# A minibinder against the loops of UDP-N-acetylbacillosamine N-acetyltransferase

The surface covered by this 84-residue minibinder was a patch of loops on UDP-N-acetylbacillosamine N-acetyltransferase from Bacteroidota. It offered aliphatic and aromatic side chains for packing, interspersed with polar side chains and backbone groups available for hydrogen bonds. The binder met it with its first and third helices.

Target sequence: MEKSLLLYGKGGHSVVLQDCAKRLGYSVVGFFDEQHPYVPTYLSTIPLLIAIGAPSIRKRVAEHCYAHSFMSLIHPSATVAENVEIGEGSVVLAGAVIQPGAKIGKHVIINANVTIDHDAIVKDYVTTYPGVYIGAGATVEDGVLIHSNAVIMRRVSIASFAEIEPASVLKA

Starting binder: SNGGNGDSPSPEFKRLMKEYKKVKADLERKIVAKIASGEGEVPDIKATFAELKALFAALDAIDGDAVEPYRLPLVYLQEDIDAL

Folding the sequences together gives this model.
């Protein structure tokens, strides 16, 4: 069977995901967006990936797209430890590192050069921007948005849908 | 209520809908193969789409409300074919 996927969204994140898919040998065979709205009976056997950065919007789109399965993508240059669980709809982009014992939820964006240290838990719909560090044993709850180069120290817990400023350092 | 039994789709609608779904799946498979690898012939894809449209028209004539949710997918498939 040919490797194929559908994308929801045509913005800048979609361009990044298309490049990642191509490097993995996937063909993007269709899109949904504002001008081409979701249709549950269109290419319904082809898995979908949501190319929207904002956590709350991505969550609503995922819930709306009930008739399609979701897939995940892991960029070939990412380093993911053996046996790390990565939920459906999640992406791990170029140069990202995920250490042993980490757990990644559904529809998570692990952006370029992000490091998820050992035993960290990243829950559903979290968005990390490039260069974020999430420390060992930290817990990032649903829908958190973490801006570029922020540092989440070990064992820090971040409440659902919080927004973490760029280049900030969060401590216990 | 006796009215509940009168709401069931006719046997002919059910038969045509099953065939519609089968032809649609075949068409989608052909389109995906053509986009992904170049495999397949555009005239064959167009012929399969013509068959699908004929099935839709037959379903629409029997129960337009029941088939209406399938109209927009035909528009999307036409767009895909036009881009080949």
């Amino acid at each position: 069977m040919e490797k194929s996927l559908l994308l929801y969204g045509k913005g800048g994140h979609s361009v990044v995901l298309q490049d990642c898919a191509k490097r993995l040998g996937y063909s993007v065979v269709g899109f949904f967006d504002e001008q081409h709205p979701y249709v549950p009976t269109y290419l319904s056997t082809i898995p979908l990936l949501i190319a929207i950065g904002a956590p709350s919007i991505r969550k609503r789109v995922a819930e709306h797209c009930y008739a399609h399965s979701f897939m995940s993508l892991i960029h070939p240059s990412a380093t993911v430890a053996e046996n790390v669980e990565i939920g459906e709809g999640s992406v791990v982009l170029a140069g990202a590192v995920i250490q042993p014992g980490a757990k990644i939820g559904k529809h998570v964006i692990i952006n370029a050069n992000v490091t998820i240290d050992h035993d960290a838990i990243v829950k559903d719909y979290v968005t990390t921007y490039p260069g974020v560090y999430i420390g060992a044993g930290a817990t990032v709850e649903d829908g958190v948005l973490i801006h570029s180069n922020a540092v989440i120290m070990r064992r820090v817990s971040i409440a659902s849908f919080a927004e973490i400023e760029p280049a900030s350092v969060l401590k216990a | 209520s006796n009215g509940g039994n009168g709401d069931s789709p006719s046997p002919e609608f059910k038969r045509l809908m099953k065939e519609y779904k089968k032809v649609k799946a075949d068409l989608e498979r052909k389109i995906v193969a053509k986009i992904a690898s170049g495999e397949g012939e555009v005239p064959d894809i167009k012929a399969t789409f013509a068959e699908l449209k004929a099935l839709f028209a037959a379903l629409d004539a029997i129960d337009g409300d029941a088939v209406e949710p399938y109209r927009l997918p035909l528009v999307y498939l036409q767009e895909d074919i036009d881009a080949l």

All structures, and all judgments of whether a replacement helped or harmed binding, came from computation rather than measurement. Each variant was made from the best design so far, the incumbent, and compared with it.

## 1. S37K

Ser37, in the binder's first helix, formed a hydrogen bond to target Glu2. With S37K, predicted affinity fell. No reliable pose emerged, so the loss had no clear structural explanation, but offering a positive charge to a nearby glutamate was evidently not enough.

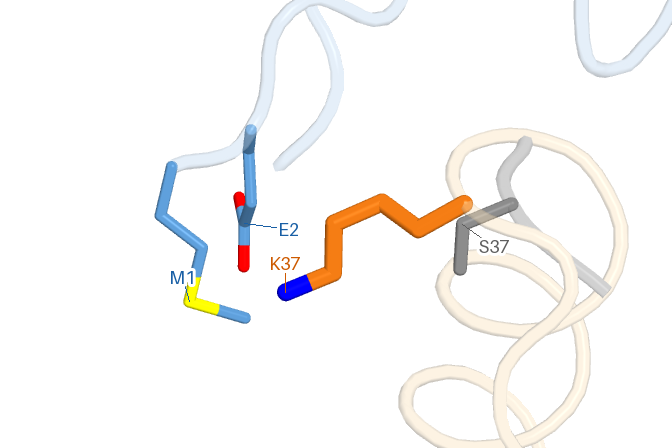
S37K beside target Met1 and Glu2, with the old side chain gray, the new one orange and target residues blue. These views use one predicted model apiece and draw its polar contacts as dashes; the text counts only contacts that most of the models share.

## 2. E28N

Glu28, also in the first helix, packed against target Leu43 and hydrogen-bonded to its backbone. When E28N was introduced, modelled binding weakened. The variant could not be placed with confidence; asparagine, shorter and uncharged, may have been unable to keep the backbone bond.

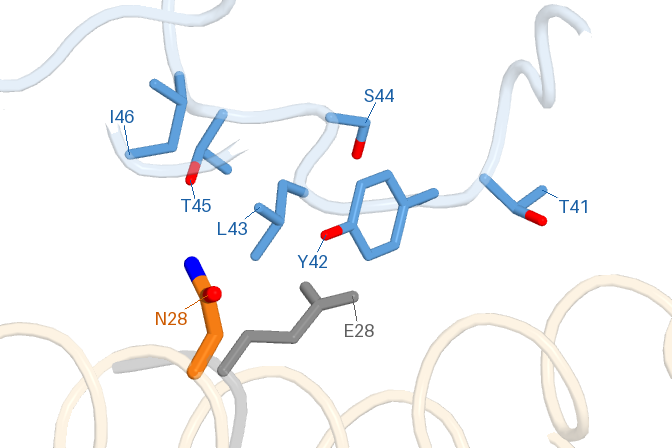
E28N laid onto the earlier pose, with target Thr41 through Ile46.

## 3. V32H

Val32 of the first helix rested against target Val29 and Ile46. Applied to the incumbent, V32H disfavored predicted binding. Its pose was uncertain, but a larger, polar ring probably suited these aliphatic partners poorly.

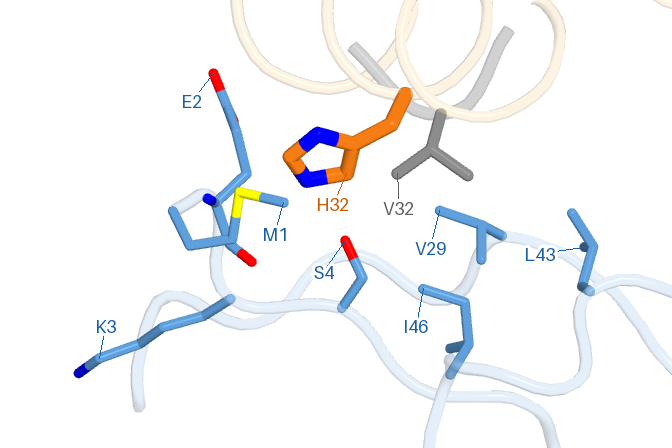
V32H laid onto the earlier pose, with target residues including Val29, Leu43 and Ile46.

## 4. V32Q

V32Q exchanged the same valine for a flexible amide. This variant underperformed the incumbent in the calculations and gave no dependable pose. Both polar replacements thus suggested that target Val29 and Ile46 preferred a compact, nonpolar neighbor.

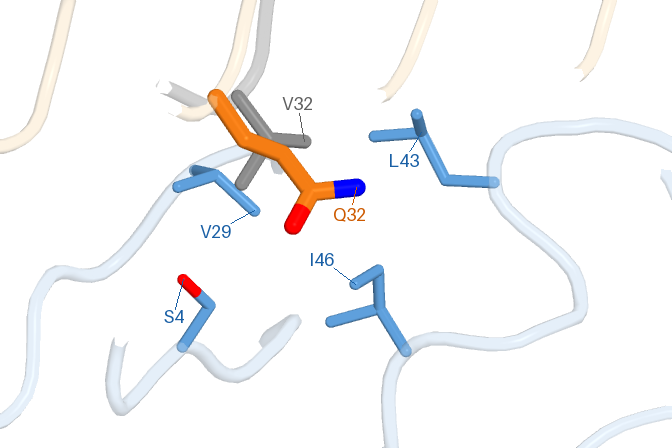
V32Q laid onto the earlier pose, with target Ser4, Val29, Leu43 and Ile46.

## 5. P73A

Pro73, in the binder's third helix, touched target Val39. Given P73A, predicted binding rose, and the variant displaced the starting design as incumbent. Ala73 lay against target Thr41 and Tyr42. Alanine is small and restores the backbone NH that proline lacks, which may have let the helix settle better against the loop.

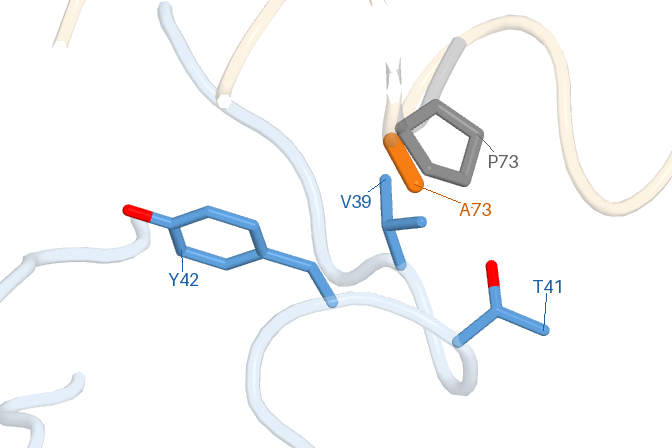
P73A with target Val39, Thr41 and Tyr42.

## 6. A73I

A73I put a branched side chain where alanine had met target Thr41 and Tyr42. The modelled interaction was disfavored, and alanine stayed. Ile73 touched target Val39 and Thr41, but the binder lost the hydrogen bond from its Pro69 backbone to Thr41, along with the packing of its Tyr76 and Leu77 against target Phe32 and Tyr42, respectively. The added bulk probably wedged the helix away.

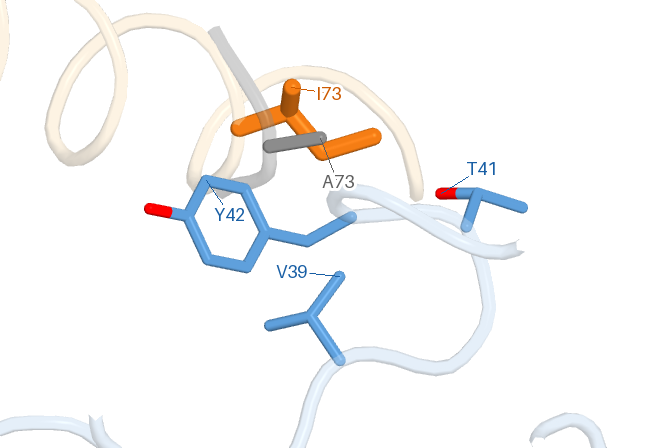
A73I with target Val39, Thr41 and Tyr42.

## 7. Y20F

Tyr20 of the first helix had no persistent contact with the target. When the binder carried Y20F, its predicted affinity rose sharply, and the replacement joined P73A in the incumbent. Phe20 made no lasting contact either, so the interface did not explain the gain. Removing the hydroxyl may have improved the binder's internal packing.

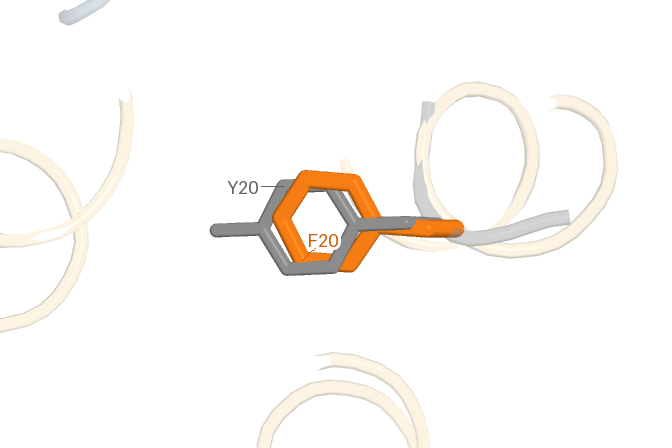
Y20F, with no target residue near enough to be drawn.

## 8. E28L

E28L removed the binder carboxylate that bonded to the backbone of target Leu43. Computed binding was greatly weakened. The binder adopted a different pose, with Leu28 against target Ile57. Leucine's side chain cannot form hydrogen bonds, and the shift suggested that glutamate had helped to fix the binder's position.

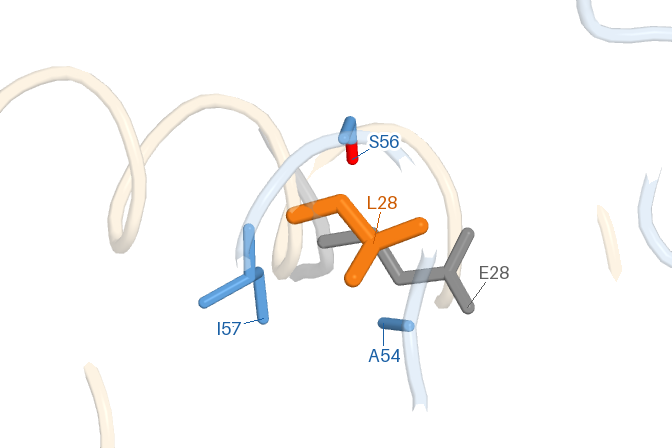
E28L with target Ala54, Ser56 and Ile57, the old binder laid onto the new pose.

## 9. A73K

A73K placed a long, charged side chain at the binder's contact with target Thr41 and Tyr42. It strongly disfavored predicted binding, and no trustworthy pose was found. As with isoleucine, space was probably limiting, and burying a charge may have added to the cost.

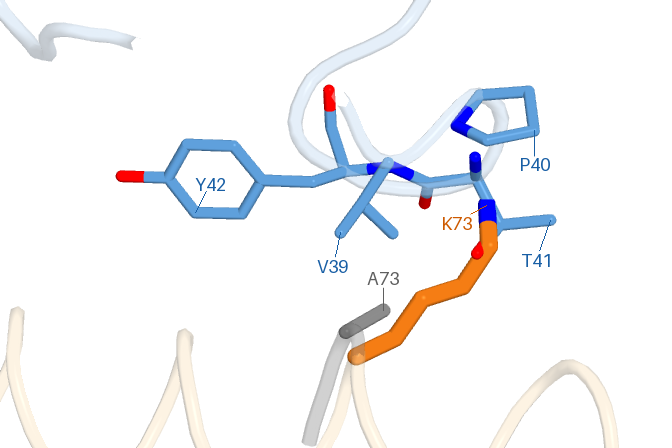
A73K laid onto the earlier pose, with target Val39 through Tyr42.

## 10. E28S

E28S offered a small hydroxyl in place of the glutamate that engaged target Leu43. The variant was predicted to fall far short of the incumbent, and its placement remained unresolved. Serine can form hydrogen bonds, but it was probably too short to reach the loop's backbone.

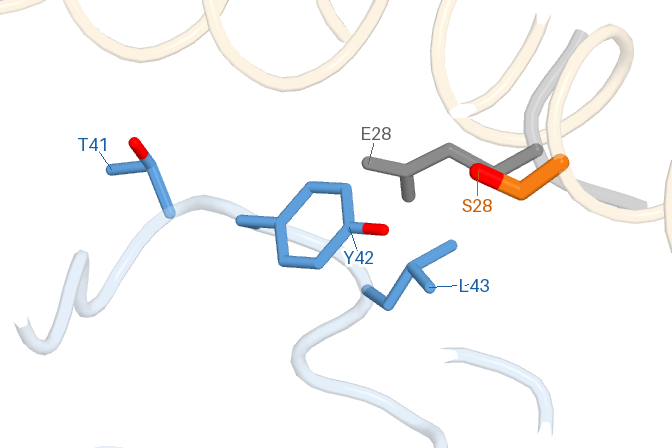
E28S laid onto the earlier pose, with target Thr41, Tyr42 and Leu43.

## 11. E28Y

E28Y exchanged the same partner of target Leu43 for a long aromatic side chain tipped with a hydroxyl. Modelled binding dropped steeply, leaving no convincing pose. Reach alone seemed insufficient, perhaps because a rigid, neutral ring could not imitate a flexible carboxylate.

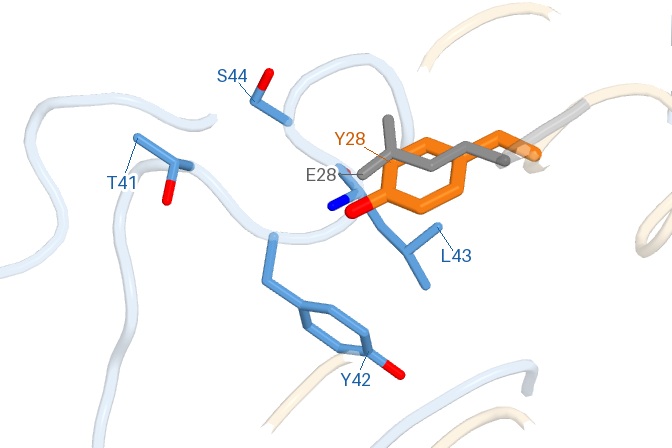
E28Y laid onto the earlier pose, with target Thr41 through Ser44.

## 12. Y76L

Tyr76 of the third helix nestled among target Phe32, His36, Val39 and Tyr42 and hydrogen-bonded to the backbone of Pro37. Under Y76L, the predicted interaction was essentially unaffected, and the incumbent kept tyrosine. Leu76 retained the contacts with His36, Val39 and Tyr42 but lost the others, suggesting that this shared packing mattered more than the hydrogen bond.

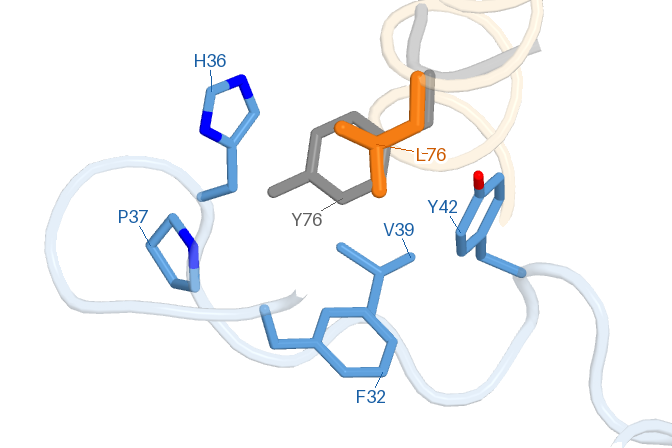
Y76L with target Phe32, His36, Pro37, Val39 and Tyr42.

## 13. E28I

E28I set a branched hydrocarbon where glutamate had both touched and bonded to target Leu43. Expected affinity fell sharply. Like leucine, Ile28 met target Ile57 in a different pose, implying again that nonpolar contact could not hold the original arrangement.

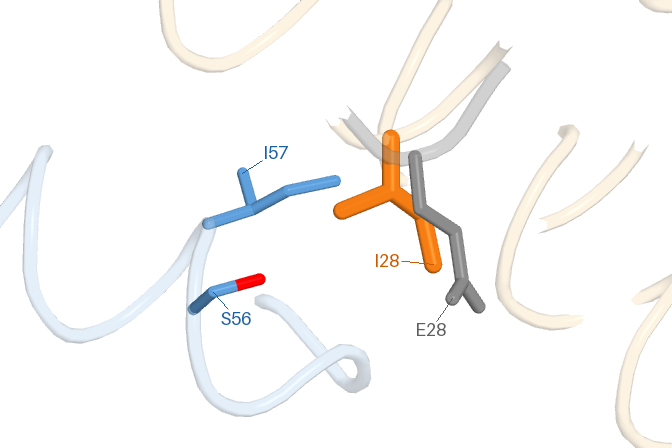
E28I with target Ser56 and Ile57, the old binder laid onto the new pose.

## 14. E28M

E28M roughly preserved the length and flexibility of the glutamate facing target Leu43. With this replacement, computed binding was much weaker, and no pose could be assigned reliably. Since a similar shape did not suffice, the carboxylate itself appeared to be the important feature.

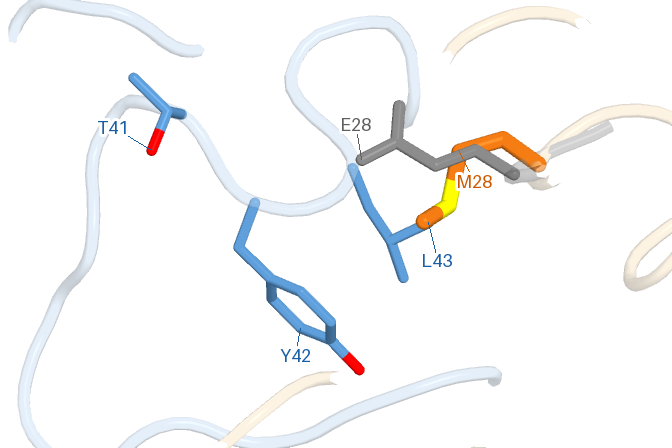
E28M laid onto the earlier pose, with target Thr41, Tyr42 and Leu43.

## 15. E79L

Glu79 of the third helix formed a hydrogen bond with target His36. E79L strongly favored predicted binding and was carried forward with P73A and Y20F. Leu79 only grazed His36, so new packing did not account for the gain. Leucine may have stabilized the helix or relieved repulsion from the binder's neighboring acidic residues.

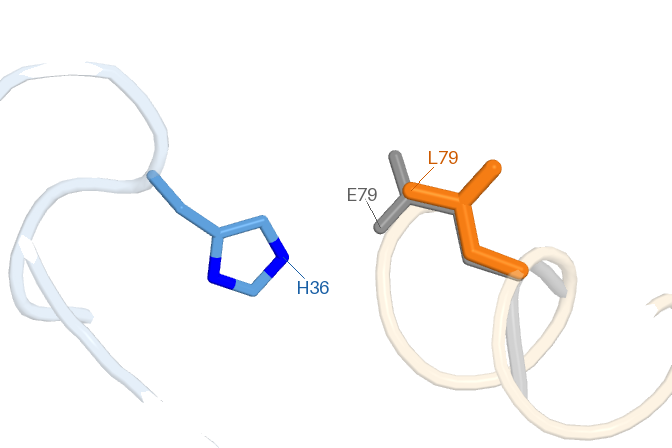
E79L with target His36.

## 16. L72Q

Leu72, in the third helix, leaned on target Val39. The binder with L72Q roughly matched the incumbent in predicted binding, and leucine was retained. Gln72 still lay against Val39, its methylene groups presumably supplying enough nonpolar surface.

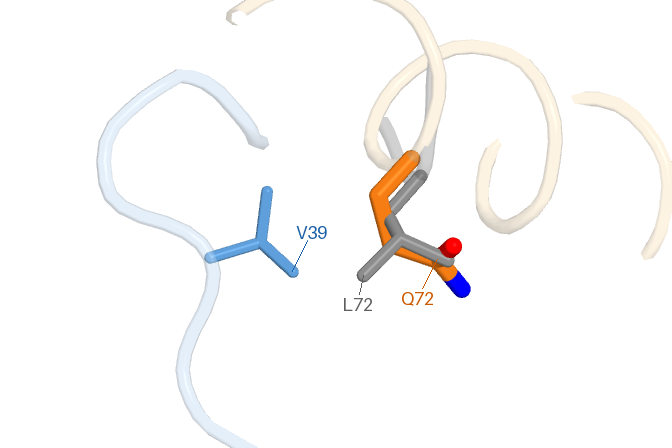
L72Q with target Val39.

## 17. Y70T

Tyr70 of the third helix packed against target Thr41. Given Y70T, modelled binding dropped, and the incumbent stood. Thr70 scarcely reached Thr41, and the backbone hydrogen bond from binder Pro69 to that residue disappeared. The larger ring had probably helped to seat this end of the helix.

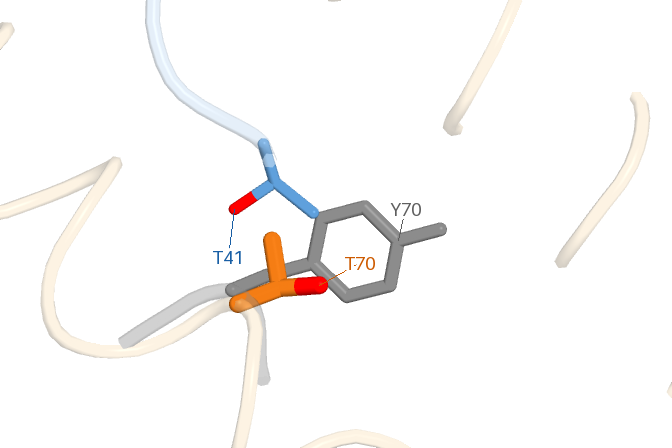
Y70T with target Thr41.

## What the target asked of a binder

The best design combined Y20F+P73A+E79L. Its predicted binding was far better than that of the starting design, and its interface was modelled with confidence.

Final binder: SNGGNGDSPSPEFKRLMKEFKKVKADLERKIVAKIASGEGEVPDIKATFAELKALFAALDAIDGDAVEPYRLALVYLQLDIDAL

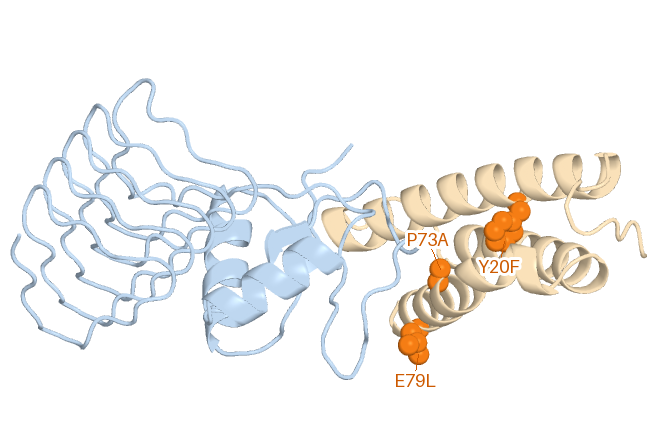
The final complex, with the target pale blue, the binder pale orange and side chains that differ from the start as orange spheres.

On the binder's first helix, the predictions favored glutamate at position 28, bonded to the backbone of target Leu43, and a compact nonpolar residue at 32, against target Val29 and Ile46. Binder Lys24, Ile35 and Ala36, none of them varied, added contacts with target Thr41, Val29 and Glu2, respectively.

On the third helix, they favored a small alanine at 73 against target Thr41 and Tyr42, and tyrosine over threonine at 70. Position 76 accepted tyrosine or leucine, and 72 leucine or glutamine. Binder Leu77 and Asp80 also engaged target Tyr42, though neither was tested. The largest predicted gains came from binder Phe20 and Leu79, nonpolar residues with little direct contact, so positions outside the main interface deserved attention too.

The choices to avoid, by these predictions, were giving up the carboxylate at 28, larger polar residues at 32, lysine at 37, and proline or bulky side chains at 73.